The target is a USP8 dimerisation domain-containing protein from Steinernema.

Target sequence: MNSDVLIVLNPKVRFEQLVAKSTVNVQLHPSMPLMRLIDALCLMKRLYEEYFEARNLEYAYMYGMRILSVSKAVVSRQDYCSSMTHIIENKILSKEFYAQMEQIRDAINHTYAKEAELLSKNMQERREQLLSATVSPESEHA

Starting antibody Fv, numbered sequentially along each chain: VH: QVQLQQSGPELVRPGASVKMSCKASGYTFTDYFMHWVKQRPGQALEWIGMINPSTGSTTLNQKFRGKATLNVDKSSNTAYMQLSSLTSEDSAVYYCARLRTSSAYWGQGTTLTVSS VL: DIQMTQSPASLSASVGETVTITCRASENIPKFLTWYQQKQGKSPQLLVYNANKLAEGVPSRFSGSGSGTQFSLKINSLQPEDFGGYFCQHTLKNPFTFGGGTKLEVK

Co-folded model of the target and the binder:
């Protein structure tokens, strides 16, 4: 059985793999300028919004999770200051962003569940057809 | 405070074209898609399409391909919709709207009357 | 295109009653479902997003429910300002179609 087929049959594992691809272990190098991280967040937010508007939900989710990861790292920095709070809390991690991320997550999980059900049904029907053909040919020769 | 101010009512002949405007204020115009919606009297709304003001890229309902053309002018924070080859079926109120998942802002509507 | 079938088309009720309006999608739209209110002569106002989340400033007597293809808007204890038009819209894919609407009238 193809490893891709095994993953599709298991929507929980499939979603966990998407989360793993989305999650970046951001180790902030102490010398990295905070402004470079803020610029990267702004770029990621533009890409996220383009993927969401195109309804490329897996890519939107991946970029959304990266935004969460990097934002968490940014706000934990010693040089993070009140002038940056507006960018992170109001423009990057907005109420709209969280509403979209919930919507995306629900839709991806729903899609994975439906695809697993369909694939499982098709595989069972194919197995039943093969078993029927093996049992039935003898009765036709009678 | 987000405002979308639409151009005034239009009275046109069949076969003509019309261009209506939607001036945005109170937010960064290029950060949000602008949607256009048609409502004929006593009927449901119809989604026409949307435009990304930062790129000019458009997504249209197939029903309105060849009928509607969407544009923006970033310097004036204004979105435009042109309707061509007008018929009586095009008589409606047309809305521009900034639609997001958790928020929506609508213009006041532009009434188009196509009369022979 | 995904068709949105909304029912009832019209509904008469008294102040203080509870009403339910439904929307059915011809295809699965998870929670890409939005509810609007539209008073006569006015533009639509957002009520519910993500099928069951209240928009800012919307009274708690409104509630949305459903997922997939079947959705409901419930209005508990109707107030005079609640009479008017109600529309659902899906936002899953182009075109983002609307339901046919429900006219909620005072009995």

All structures and changes in binding described here are computed, not measured.

Design 1 combines heavy-chain p.Ser103Pro with light-chain p.Phe32Trp and p.Leu92Ser. Ser103 grazes target Glu96, Phe32 lies against target Phe52, Arg55, Leu57, Gln103 and Ala107, and Leu92 makes a backbone hydrogen bond to target Arg55. After these replacements, predicted affinity is about level with the starting design, which is kept. The pose shifts, and Pro103 and Ser92 make little contact. Trp32 keeps most of the packing and hydrogen-bonds to target Gln103, suggesting that this patch accepts a larger aromatic ring.

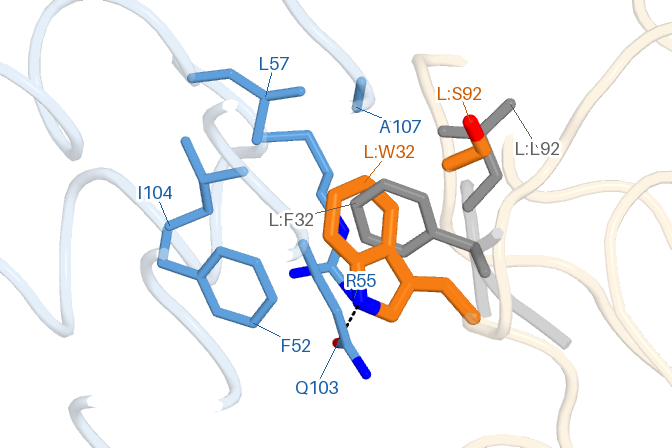
Light-chain p.Phe32Trp and p.Leu92Ser near target Phe52, Arg55 and Gln103, with old side chains gray, new ones orange and target residues blue. Here and below, any dashes link polar atoms that lie close in one sampled model; some don't hold up in repeat predictions, and the text doesn't count them.

Design 2 carries light-chain p.Asn28Ser alone. In CDR-L1, Asn28 rests on target His110 and hydrogen-bonds to it. The predicted effect on binding is strongly favorable, and this becomes the best design so far. Ser28 keeps the packing without the hydrogen bond, while heavy-chain Thr101 gains packing against target Glu96. The smaller side chain may let the loop settle more easily, but the contacts do not explain so large a gain.

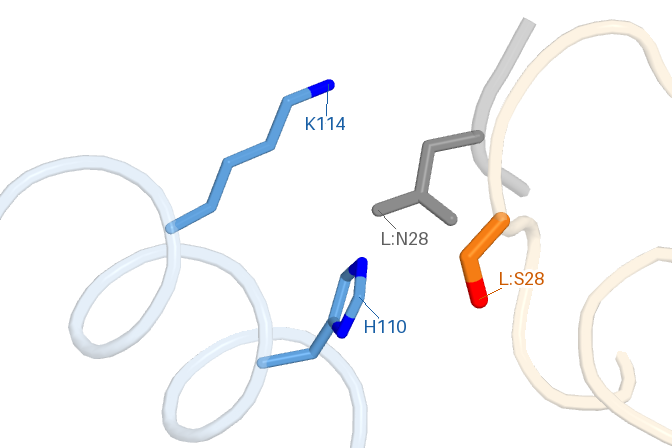
Light-chain p.Asn28Ser with target His110 and Lys114.

Design 3 makes light-chain p.Ser28Asn, p.Lys31Arg and p.Asn94Phe. Ser28 touches target His110, Lys31 makes a backbone hydrogen bond to target Gln103, and Asn94 has no stable partner. The expectation is that these replacements greatly weaken binding relative to design 2. No reliable pose emerges. Restoring Asn28 is a likely contributor, since it undoes the preceding gain.

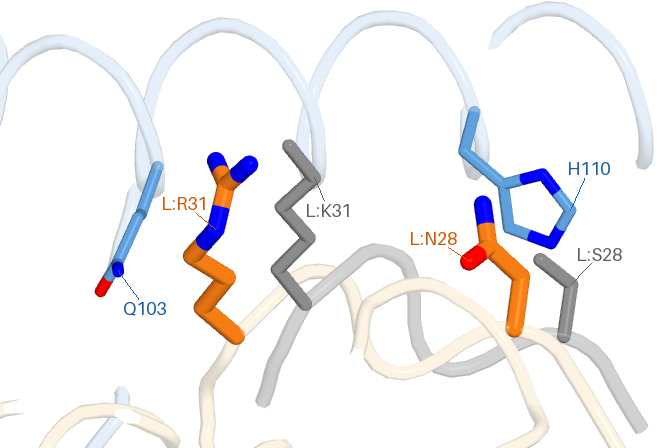
Light-chain p.Lys31Arg and p.Ser28Asn with target Gln103 and His110.

Design 4 joins heavy-chain p.Ser54Leu to light-chain p.Phe32Tyr and p.Thr91Arg. Ser54 hydrogen-bonds to target Glu50, Phe32 contacts target Phe52, Gln103 and Ala107, and Thr91 makes a backbone hydrogen bond to target Arg55. With these replacements, the modelled hold on the target loosens sharply, and design 2 is kept. The binder cannot be placed with confidence. Repulsion between Arg91 and target Arg55 is possible, though no replacement is isolated.

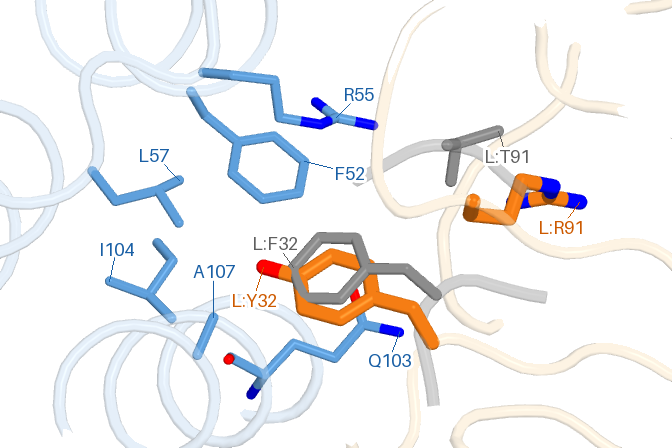
Light-chain p.Phe32Tyr and p.Thr91Arg with target Phe52, Arg55 and Gln103.

Design 5 introduces heavy-chain p.Phe33Leu, p.Leu99Lys and p.Thr101Arg. Phe33 covers target Glu53 and Ala54, Leu99 grazes target Glu53, and Thr101 packs and hydrogen-bonds with target Glu96 and Gln100. After these replacements, the binder shows a predicted loss in affinity relative to design 2. Leu33 and Lys99 keep the earlier contacts, whereas Arg101 switches to a salt bridge with target Glu49, and heavy-chain Ser102 loses a hydrogen bond to target Glu96. The new charge pair may not repay the disturbed CDR-H3 hydrogen bonds.

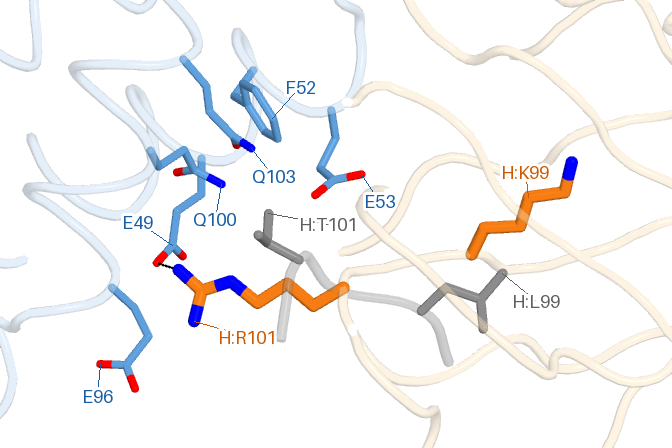
Heavy-chain p.Thr101Arg and p.Leu99Lys with target Glu49, Glu53, Glu96 and Gln100.

Design 6 carries only light-chain p.Asn50Tyr, in CDR-L2, where Asn50 packs and hydrogen-bonds with target Gln103. The computed effect is detrimental, so design 2 stands. Tyr50 still touches target Gln103 but hydrogen-bonds to target Asp106 instead. Light-chain Ser28 and Lys31 and heavy-chain Ser102 also lose contacts, suggesting that the bulky ring unsettles the wider interface.

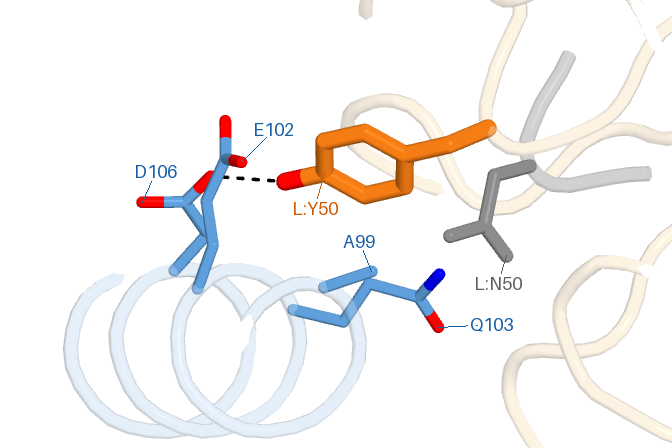
Light-chain p.Asn50Tyr with target Ala99, Glu102, Gln103 and Asp106.

Design 7 combines heavy-chain p.Ser54Arg with light-chain p.Lys31Arg and p.Asn94Phe. Ser54 hydrogen-bonds to target Glu50, Lys31 has its backbone bond to target Gln103, and Asn94 lacks a steady contact. The prediction is that these replacements strengthen binding, and all are carried forward in the new best design so far. Arg31 forms a salt bridge with target Asp106, Phe94 covers target Ala54 and Arg55, and Arg54 lies against target Arg46 despite their like charges. The added packing and salt bridge plausibly share the credit. Both light-chain replacements also occur in design 3, which points to Asn28 as the problem there, although heavy-chain position 54 differs too.

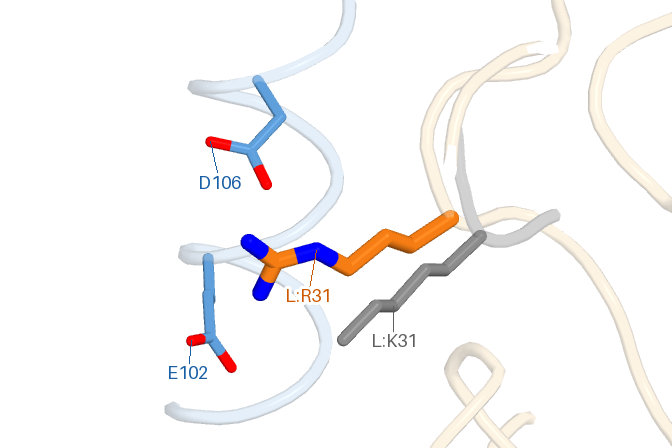
Light-chain p.Lys31Arg with target Glu102 and Asp106.

Design 8 makes heavy-chain p.Arg100Leu and p.Ser102Thr with light-chain p.Tyr49Trp. Arg100 forms salt bridges with target Glu49 and Glu96, Ser102 hydrogen-bonds to target Glu96, and framework Tyr49 brushes target Lys95 and Ala99. With these replacements, the predicted hold is far looser than in design 7. Thr102 keeps the hydrogen bonds and Trp49 rests on target Ala99, but Leu100 offers only packing against target Glu96, and heavy-chain Thr101 releases target Gln100. Removing the positive charge between two glutamates is the likeliest cause.

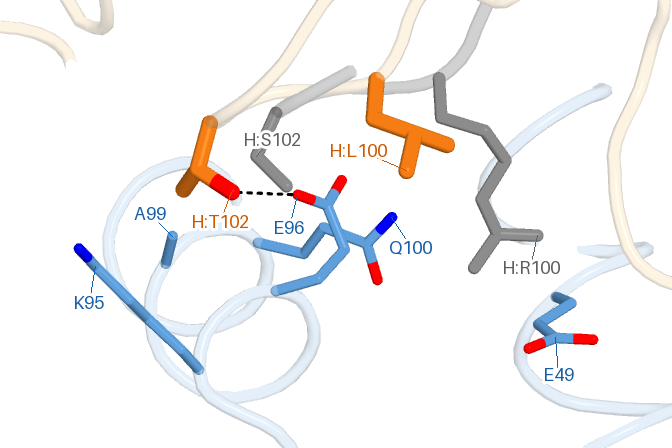
Heavy-chain p.Arg100Leu and p.Ser102Thr with target Glu49, Glu96 and Gln100.

Design 9 introduces heavy-chain p.Asn52Phe and p.Arg100Tyr with light-chain p.Phe96Glu. Asn52 grazes target Glu50, Arg100 pairs with target Glu49 and Glu96, and Phe96 lies against target Arg55. After these replacements, computed affinity falls far below that of design 7. There is no dependable pose to inspect, but losing both the arginine charge and the CDR-L3 ring could account for the result.

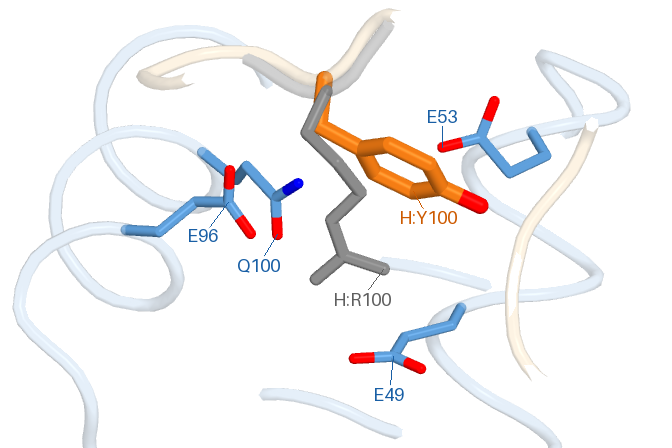
Heavy-chain p.Arg100Tyr, laid onto the earlier design's pose, with target Glu49, Glu53, Glu96 and Gln100.

Design 10 joins heavy-chain p.Ser103Tyr to light-chain p.Lys53Thr and p.Phe94Met. Ser103 grazes target Glu96, Lys53 touches target Ala99 and pairs with target Glu102, and Phe94 covers target Ala54 and Arg55. The predicted effect is unfavorable, leaving design 7 in place. Tyr103 adds little, Thr53 has no stable contact, and Met94 retains only target Arg55. Heavy-chain Arg100 also moves a salt bridge from target Glu96 to Glu53. Both lost charge pairing and reduced packing probably contribute.

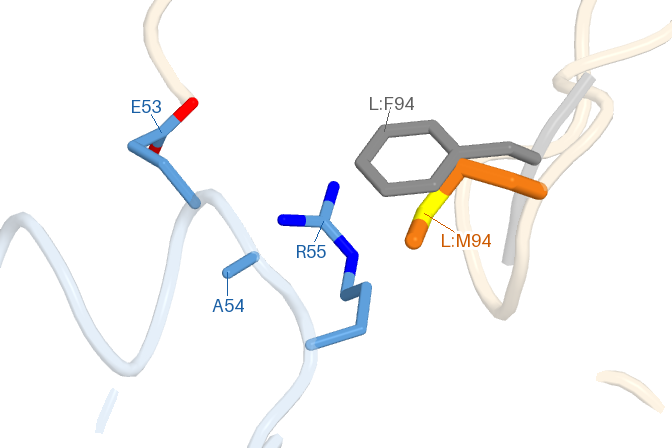
Light-chain p.Phe94Met with target Glu53, Ala54 and Arg55.

Design 11 combines heavy-chain p.Arg54Ala with light-chain p.Arg31Gly and p.Tyr49His. Arg54 lies against target Arg46, Arg31 pairs with target Asp106, and Tyr49 brushes target Lys95 and Ala99. These replacements are expected to weaken binding relative to design 7. None of the new residues holds a steady contact. Any relief of repulsion near target Arg46 is apparently outweighed by the lost packing and salt bridge.

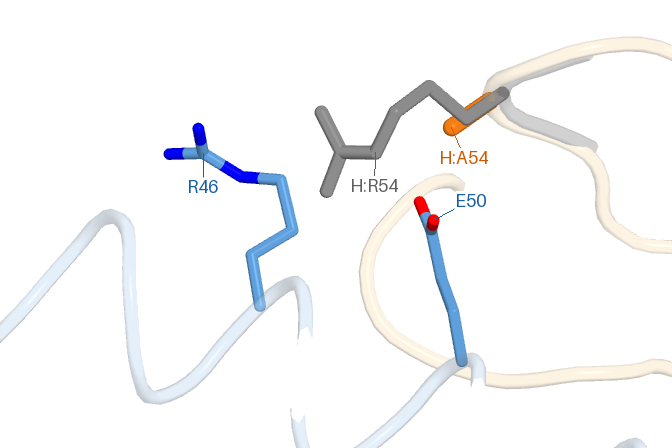
Heavy-chain p.Arg54Ala with target Arg46 and Glu50.

Design 12 makes heavy-chain p.Arg100Tyr with light-chain p.Ser28Tyr and p.Phe96Glu. Arg100 bridges target Glu49 and Glu96, Phe96 contacts target Arg55, and Ser28 in design 7 both packs and hydrogen-bonds with target His110. With these replacements, the modelled hold loosens greatly, and design 7 is retained. The pose shifts, and none of the new residues engages the target steadily. The two replacements shared with design 9 are the likely cause, though their effects cannot be separated.

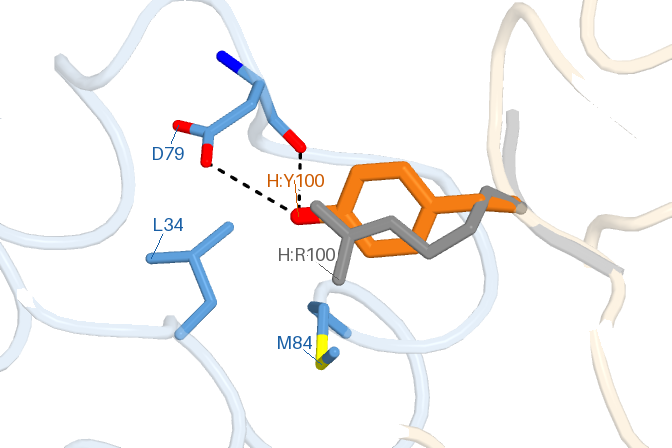
Heavy-chain p.Arg100Tyr, with the old binder laid onto the new pose, and target Leu34, Asp79 and Met84.

Design 13 introduces light-chain p.Tyr49Val, p.Phe94Ser and p.Phe96Thr. Tyr49 makes only glancing contacts, while both phenylalanines lie against target Arg55, and Phe94 also covers target Ala54. After these replacements, the binder shows a large predicted loss in affinity against design 7. Ser94 scarcely reaches target Arg55, Val49 and Thr96 lack stable partners, and heavy-chain Arg100 and Thr101 lose bonds to target Glu96. Small polar side chains probably cannot replace the broad surface that aromatic rings offer an arginine.

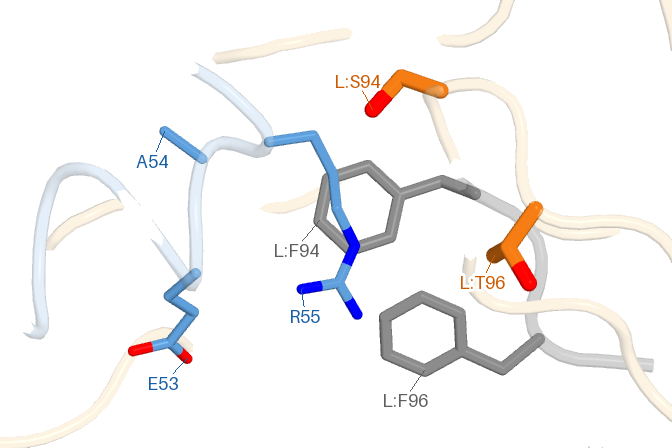
Light-chain p.Phe94Ser and p.Phe96Thr with target Glu53, Ala54 and Arg55.

Design 14 joins heavy-chain p.Arg54Tyr to light-chain p.Leu92Trp and p.Lys93Ser. Arg54 contacts target Arg46, Leu92 grazes target Arg55, Leu57 and Ala107, and Lys93 just reaches target Arg55. The computed effect is strongly detrimental relative to design 7. Tyr54 still lies on target Arg46, Trp92 packs against target Leu57 and Ala107, and Ser93 has no steady contact. Light-chain Ser28 and Pro30 lose some packing, so the tryptophan may displace CDR-L1, but the contacts do not explain the size of the loss.

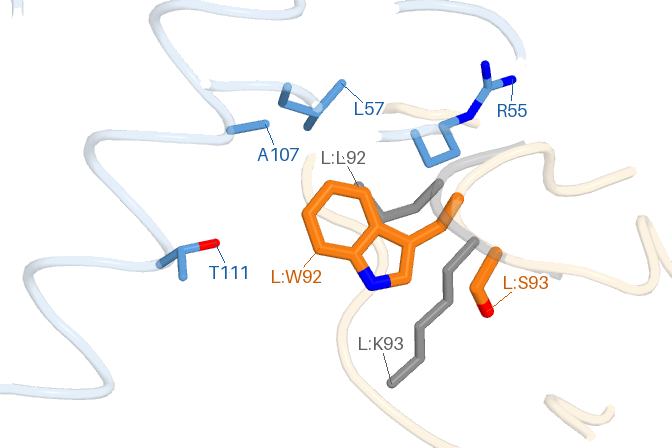
Light-chain p.Leu92Trp and p.Lys93Ser with target Arg55, Leu57, Ala107 and Thr111.

Design 15 carries light-chain p.Phe94His alone, changing the ring that covers target Ala54 and Arg55. The prediction is that this weakens binding, so design 7 stands. His94 keeps target Ala54 and gains a hydrogen bond to the backbone of target Glu53, but loses the packing against target Arg55. Nonpolar aromatic contact appears to be worth more here than an extra hydrogen bond.

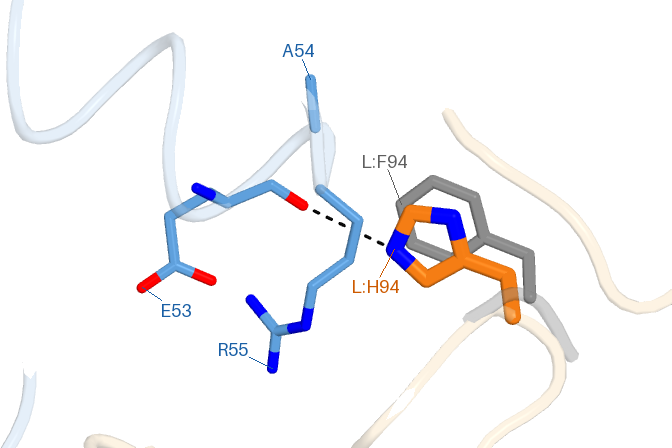
Light-chain p.Phe94His with target Glu53, Ala54 and Arg55.

Design 16 carries only light-chain p.Thr91Tyr, where Thr91 makes a backbone hydrogen bond to target Arg55. With this replacement, the predicted hold loosens relative to design 7. Tyr91 keeps that bond and adds another to target Gln103. However, heavy-chain Arg100 turns from target Glu96 to Glu53, and heavy-chain Thr101 loses its backbone bond to target Glu96. The larger side chain seems to gain a local contact at the expense of CDR-H3.

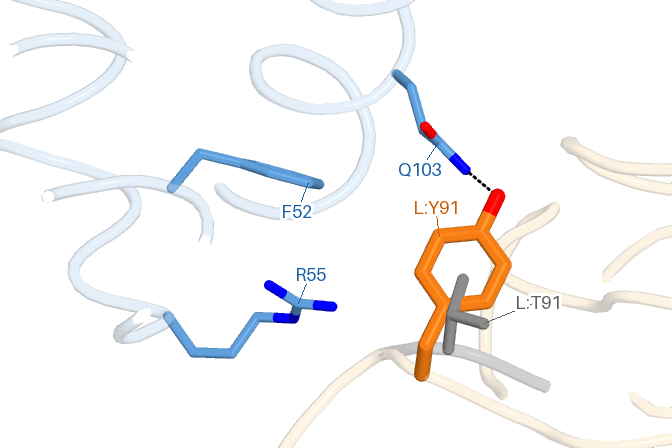
Light-chain p.Thr91Tyr with target Phe52, Arg55 and Gln103.

Design 17 combines heavy-chain p.Arg54Lys with light-chain p.Pro30Phe and p.Arg31Lys. Arg54 contacts target Arg46, Pro30 rests on target Asp106, Ala107 and His110, and Arg31 pairs with target Asp106. After these replacements, predicted affinity is lower than for design 7. Lys54 gains a salt bridge with target Glu50 and Phe30 keeps the proline's partners, but Lys31 gives up the salt bridge for contacts with target Gln103. That exchange, together with CDR-H3 again losing bonds to target Glu96, may explain the decline.

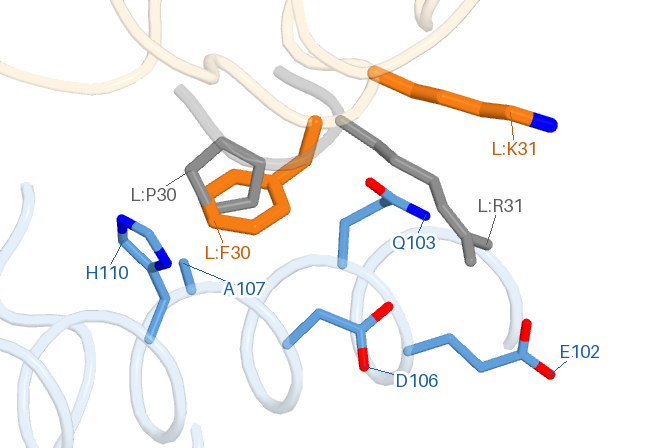
Light-chain p.Pro30Phe and p.Arg31Lys with target Gln103, Asp106, Ala107 and His110.

Design 7 is the best overall, carrying heavy-chain p.Ser54Arg and light-chain p.Asn28Ser, p.Lys31Arg and p.Asn94Phe. It is predicted to bind far better than the starting design, and its interface is modelled with confidence.

Final sequence: VH: QVQLQQSGPELVRPGASVKMSCKASGYTFTDYFMHWVKQRPGQALEWIGMINPRTGSTTLNQKFRGKATLNVDKSSNTAYMQLSSLTSEDSAVYYCARLRTSSAYWGQGTTLTVSS VL: DIQMTQSPASLSASVGETVTITCRASESIPRFLTWYQQKQGKSPQLLVYNANKLAEGVPSRFSGSGSGTQFSLKINSLQPEDFGGYFCQHTLKFPFTFGGGTKLEVK

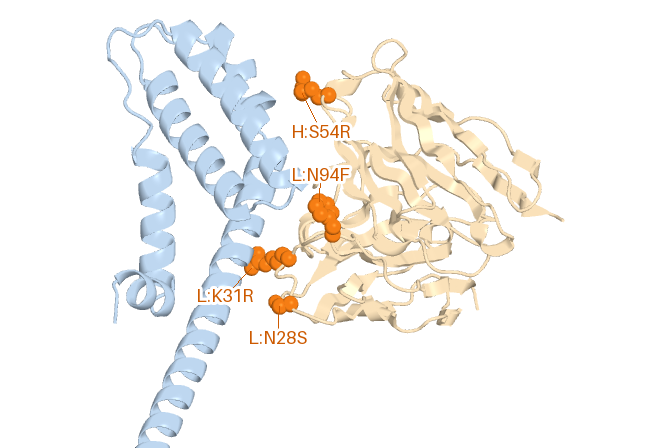
The whole final complex, with the target pale blue, the binder pale orange and side chains that differ from the start as orange spheres.

The predictions favor a binder that anchors CDR-H3 on the target's acidic patch. Heavy-chain Arg100 pairs with target Glu49 and Glu96, while the small hydroxyl-bearing Thr101 and Ser102 beside it supply hydrogen bonds around target Glu96 and Gln100. Every design that loses the salt bridge to target Glu96 fares worse, even when target Glu53 takes its place.

Along the target helix from Ala99 to His110, the predictions favor compact polar residues at light-chain Ser28 and Asn50, both supported by single replacements. They also favor positive charges at light-chain Arg31 and Lys53, facing target Asp106 and Glu102, although these preferences, like that for heavy-chain Arg54, rest on combined replacements. Around target Phe52 to Leu57, aromatic packing is preferred, from light-chain Phe32, Phe96 and, most directly supported, Phe94.

The predictions argue against removing the charge at heavy-chain position 100, replacing the rings beside target Arg55 with polar groups, or adding bulk at light-chain positions 50 and 91. A new hydrogen bond or salt bridge tends not to improve predicted binding when it comes at the cost of these established contacts.